# Nanobody design against acyl carrier protein

The target was a bacterial acyl carrier protein, from a family that shuttles growing acyl chains between enzymes. The site was a mostly helical surface with an exposed hydrophobic patch bordered by polar and acidic residues.

Target sequence: MDKETLKSKVLKVVSDVLPEIDVDNIDMSAELTKKYGINSVSVIQIIVALEQEFGILYEDSELALGLYYDMNDLVDSVAAKVK

Starting nanobody: EVQLVESGGGLVQAGGSLRLFCAASGFTISNYLIAWLRQAPGKRREWVAYILPNGRTRYADSVRDRFTISRDNAKNTVSLQMNSLKPEDTAIYFCAAIDVNPRRARSGRGLEVHWGQGTQVTVSS

Modelled complex:
Amino acid sequence: MDKETLKSKVLKVVSDVLPEIDVDNIDMSAELTKKYGINSVSVIQIIVALEQEFGILYEDSELALGLYYDMNDLVDSVAAKVK
Amino acid sequence: EVQLVESGGGLVQAGGSLRLFCAASGFTISNYLIAWLRQAPGKRREWVAYILPNGRTRYADSVRDRFTISRDNAKNTVSLQMNSLKPEDTAIYFCAAIDVNPRRARSGRGLEVHWGQGTQVTVSS
């Protein structure tokens, strides 16, 4: 799966979980917590949804909000797990 | 009326144990991811442990092997057994029922989160 297709699918999952986020006009480099209000609970919701969508598994240490500064970090985490 | 109520917090010496409880009313906890989070003074609220609807448990590295989350569906409660407590564990502990159903997400209505009010845990040295 190429990177642009992966990005589109990840953003779809994010918008499904948090419909207030406008993924059509997303700033991929913006800080998730400040720009998009993502917090410790919403990152769990997104990660569980990503696990279900892609059939992947996150390790417990990878659930920390601080690992994901921007949306690129989230996409990269999925890319590292899909092969 | 949807409610989550935490109990079991208190003051304990380092090395001691506490058991926290989270009791739900107005909804069935087994349909939700139930999480314990904690907030130490001056820090953001961080996850500690959670249990998924299928019963799978996950733990933050800082509490792994010391804390155990469990669910009692008959009583509609979740508990957190906290052993070998350290001063670093001092925080307000919150339980949350977190909707993780992708079909509800795709409905455009968003995913629900229900919060308790928190219970203080203080670990003295």

Every structure and binding outcome described here was computed, not measured. Numbering is sequential along each chain and follows no antibody scheme. Each variant was built from and compared with the reference, the best design up to that point.

## CDR3 and the hydrophobic patch

The first variant combined Asp99Leu and Gly108Ile in CDR3. The backbone of Asp99 had hydrogen-bonded to target Gln45, and Gly108 had grazed target Pro19. Predicted affinity was lower, so the starting design remained the reference. No reliable binding pose emerged to show which change was responsible.

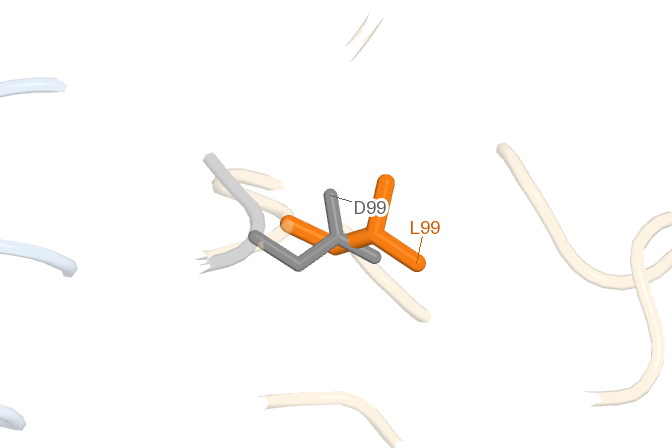
Asp99Leu, with the old side chain gray and the new one orange; target residues, blue in close-ups, are too distant to appear here. In every panel, a dashed line is a polar contact in that particular model; the text counts only contacts that most of the models share.

Tyr50Ile in CDR2 was paired with Ile98Leu in CDR3. Tyr50 had rested against target Ile44 and Leu63, and Ile98 against target Val41 and Gln45. The pair was predicted to boost binding greatly, and this variant became the reference. Ile50 only brushed Leu63, while Leu98 kept the old contacts and also reached Ile44. Binder Leu111 and Glu112 gained backbone hydrogen bonds to target Val17 and Gln45, respectively, and binder Asp61 lost contact with target Ser61. Together, the changes may have let CDR3 settle more closely.

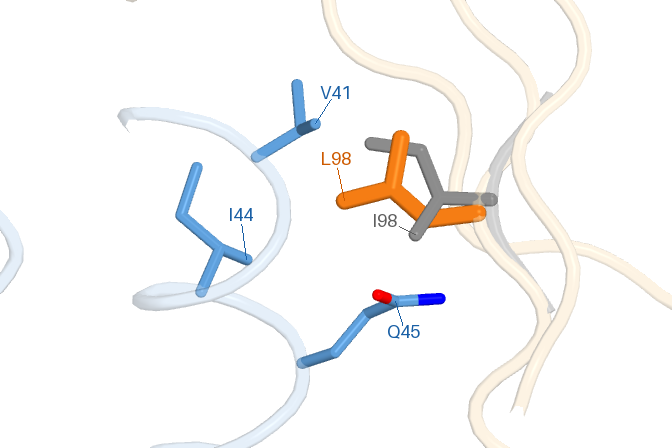
Ile98Leu beside target Val41, Ile44 and Gln45.

Leu111Gly removed a CDR3 side chain that lay against target Val17, where the backbones were also hydrogen-bonded. It was computed to be strongly unfavorable and was dropped. The glycine backbone bonded to target Gln45 instead, and binder Glu112 lost its bond to that residue. Lost hydrophobic contact and a looser loop were plausible causes.

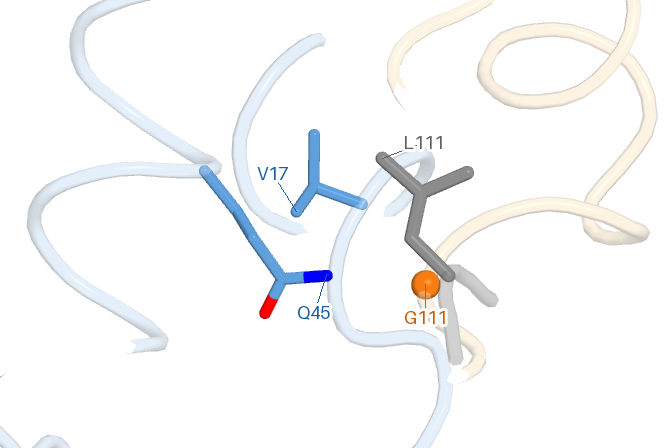
Leu111Gly with target Val17 and Gln45.

## CDR2 and the center of the site

Arg58Ile replaced a CDR2 arginine that formed salt bridges with target Glu51 and Asp60, hydrogen-bonded to the target backbone at Tyr58 and Glu59, and leaned on Asp60 and Leu63. By the model, this variant was far less likely to bind, and Arg58 stayed. The complex could not be placed with confidence, probably because isoleucine offers neither the charge nor the hydrogen-bond donors that suit this acidic edge.

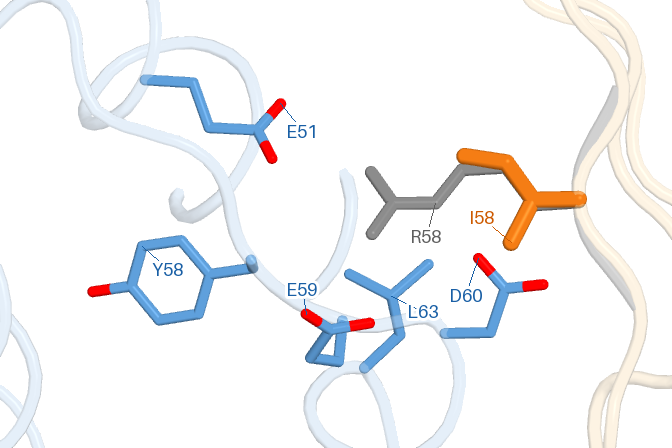
Arg58Ile laid onto the reference pose, with target Glu51, Tyr58, Glu59, Asp60 and Leu63.

Leu98Ile came with Ala105Ser, both in CDR3. Leu98 had touched target Val41, Ile44 and Gln45, while Ala105 had skimmed target Asp16. Predicted affinity was much lower, and neither change was kept. Ile98 no longer reached Ile44, Ser105 grazed target Asp16 and Pro19, and a backbone bond to Gln45 passed from binder Glu112 to Leu111. Isoleucine branches nearer the backbone and may have fitted the patch poorly, though the serine could have contributed.

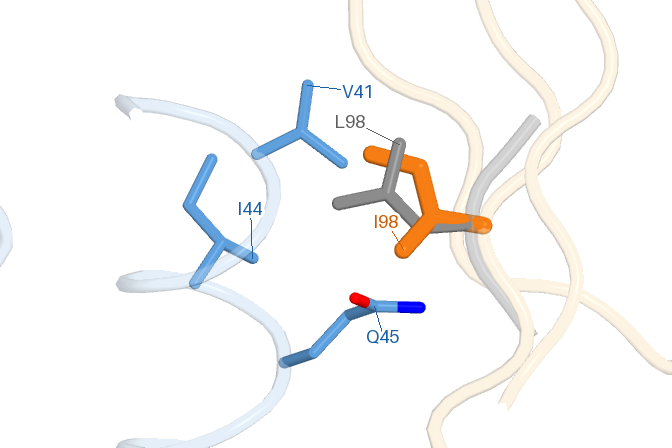
Leu98Ile against target Val41, Ile44 and Gln45.

Leu52Lys altered a CDR2 residue with no lasting target contact. Predicted affinity was about the same, and the reference stood. Lys52 formed a salt bridge with target Glu51, whose benefit may have been offset by the cost of shedding water.

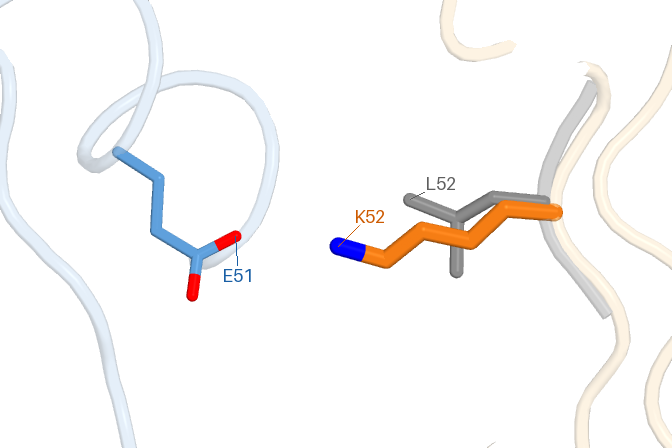
Leu52Lys and target Glu51.

Leu33Lys in CDR1 accompanied Val113Leu in CDR3, at residues that had contacted target Ile44 and Val41, respectively. The combination was predicted to diminish binding sharply and was discarded. No dependable pose was found. A charge on the hydrophobic patch, crowding near Val41, or both could have been the cause.

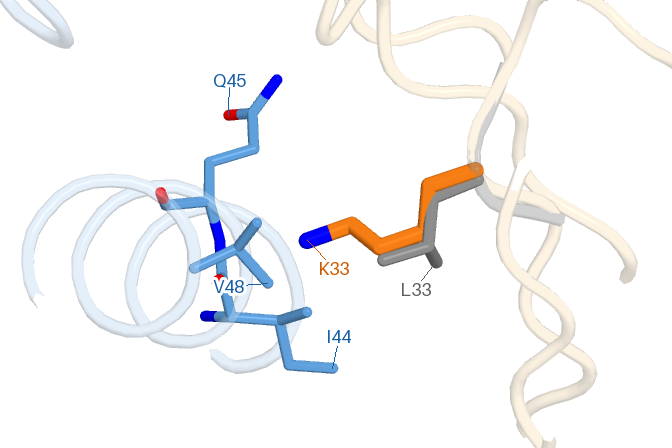
Leu33Lys superimposed on the reference pose, with target Ile44, Gln45 and Val48.

## The rim of the interface

Asn54Asp added a negative charge at a CDR2 position that did not steadily touch the target. The change was computed to be favorable and joined the reference. Asp54 made no steady contact either, so the contacts did not explain the gain.

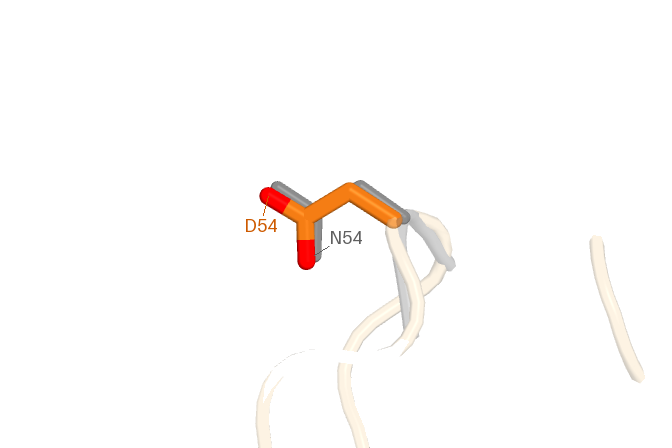
Asn54Asp, with no target residue near enough to draw.

Pro102Asn replaced a CDR3 proline that sat against target Gln52. Predicted binding was essentially unchanged, and proline was retained. Asn102 kept that contact and hydrogen-bonded to Gln52, while binder Arg106 gained a salt bridge with target Glu53. Binder Val100 lost its backbone bond to Gln52, so gains and losses may have balanced.

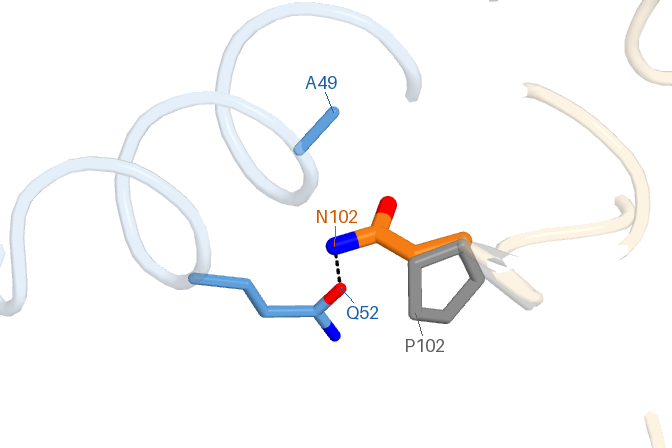
Pro102Asn near target Ala49 and Gln52.

## The flanks of the hydrophobic patch

Leu111Gly was tried again, now alongside Asp54, removing the side chain that rested on target Val17. Predicted affinity was far lower, and leucine stayed. This time the backbone bond to Val17 survived, but binder Asp99 lost its bond to target Gln45, and binder Val100 and Pro102 lost their contacts with target Gln52. The leucine may therefore have braced the wider loop.

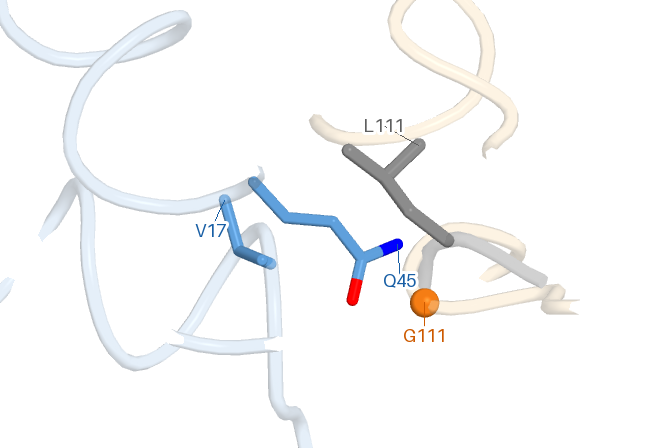
Leu111Gly in the Asp54 background, with target Val17 and Gln45.

Ile50Tyr and Leu111Phe introduced aromatic rings where the binder had grazed target Leu63 and pressed on target Val17. The pair was computed to be highly unfavorable and was set aside. Tyr50 contacted target Ile44 and Leu63, and Phe111 covered target Asp16, Val17 and Gln45 while keeping its backbone bond. Binder Arg58 lost its bond to target Glu59. Either ring might have strained the fit.

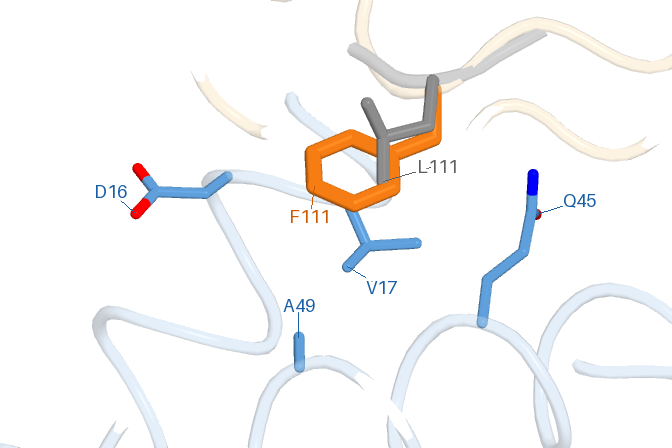
Leu111Phe among target Asp16, Val17, Gln45 and Ala49.

Ile50Tyr was then made alone, replacing the isoleucine that just reached target Leu63. The model rated this variant much less likely to bind, so Ile50 remained. Tyrosine again met target Ile44 and Leu63, but backbone bonds from binder Arg45 to target Ser40 and from binder Val100 to target Gln52 disappeared. The ring alone sufficed for a large predicted loss, perhaps because its bulk shifted how the nanobody sat.

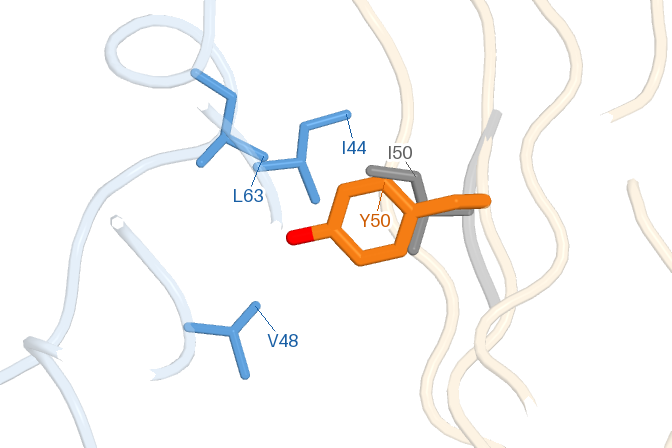
Ile50Tyr with target Ile44, Val48 and Leu63.

Leu111Arg put a charged side chain in place of the leucine on target Val17. It was predicted to diminish binding greatly and was not adopted. Arg111 preserved the Val17 contacts and added hydrogen bonds to target Gln45 and Gln52, while binder Glu112 lost its Gln45 bond. Taken with glycine, this suggested a preference for a medium-sized nonpolar side chain.

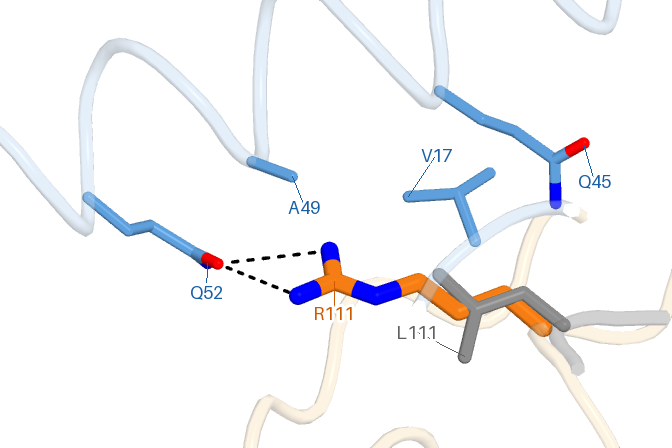
Leu111Arg beside target Val17, Gln45, Ala49 and Gln52.

## Contacts near the target's loops

Tyr59His changed a CDR2 residue whose backbone hydrogen-bonded to target Asp60. It was computed to be about neutral, and the reference was kept. His59 made the same bond, presumably because that bond did not depend on the side chain.

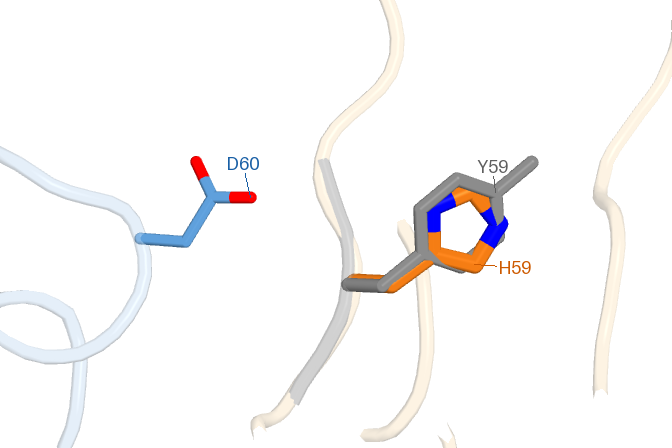
Tyr59His and target Asp60.

Leu98Val was combined with Arg109Ile in CDR3. Leu98 had spanned target Val41, Ile44 and Gln45, and Arg109 had brushed target Pro19. Predicted affinity was much lower, and both changes were dropped. Ile109 still brushed Pro19, but Val98 fell short of Ile44, and binder Arg58 lost its bond to target Glu59. As with Ile98, the missing Ile44 contact was a plausible cause, although position 98 was never changed alone.

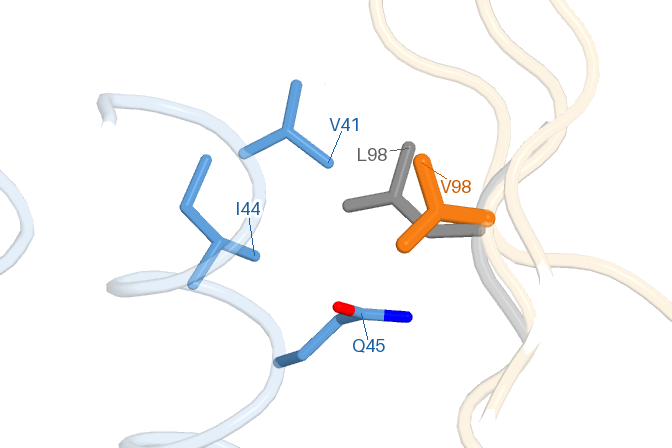
Leu98Val with target Val41, Ile44 and Gln45.

Gly108Ala added a methyl group where CDR3 lightly touched target Pro19. By the model, the variant was less likely to bind, and glycine stayed. The light contact persisted and offered no explanation. The loop may need a backbone shape that favors glycine, which would also fit the earlier variant carrying Gly108Ile.

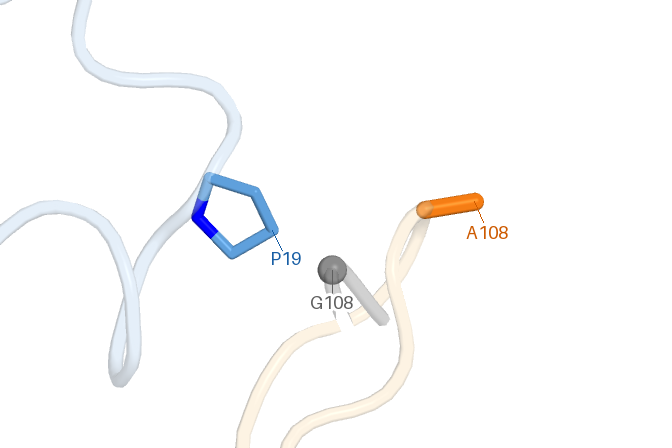
Gly108Ala near target Pro19, with the reference binder laid onto the new pose.

## The whole interface

The best design carried Tyr50Ile, Asn54Asp and Ile98Leu. Its predicted affinity was far higher than the starting nanobody's, and its interface was modelled with confidence.

Final nanobody: EVQLVESGGGLVQAGGSLRLFCAASGFTISNYLIAWLRQAPGKRREWVAIILPDGRTRYADSVRDRFTISRDNAKNTVSLQMNSLKPEDTAIYFCAALDVNPRRARSGRGLEVHWGQGTQVTVSS

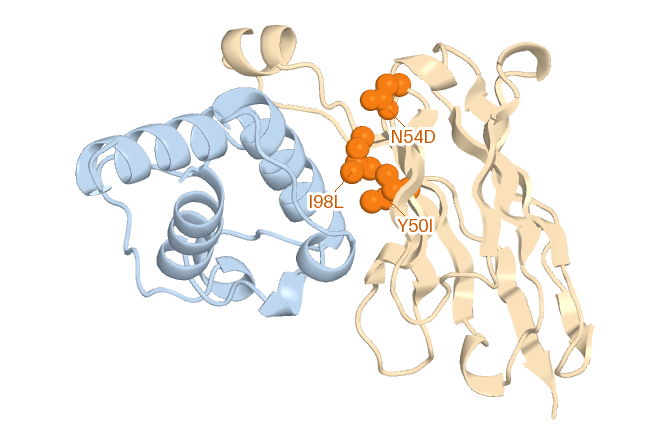
The final complex, with the target pale blue, the binder pale orange and side chains that differ from the start as orange spheres.

The predictions favored a nonpolar cover over target Val41, Ile44 and Leu63, supplied by binder Leu33, Leu37, Trp47, Leu98, Val113 and Trp115. Shape appeared to matter: the best designs had a leucine at binder position 98 that reached Ile44, and a compact isoleucine at 50. On one flank, binder Arg58 provided charge and hydrogen bonds for the region around target Glu51 and Asp60. On the other, binder Leu111 rested on target Val17, while the CDR3 backbone bonded to target Val17, Gln45 and Gln52. Binder Asp54 and Gly108 were also preferred, despite little or no target contact.

In the binder, the predictions disfavored tyrosine at 50, isoleucine at 58, alanine at 108, and glycine or arginine at 111. Isoleucine or valine at 98 and lysine at 33 were suspect, but only from paired changes. Added polar contacts at 52 and 102 brought no predicted gain.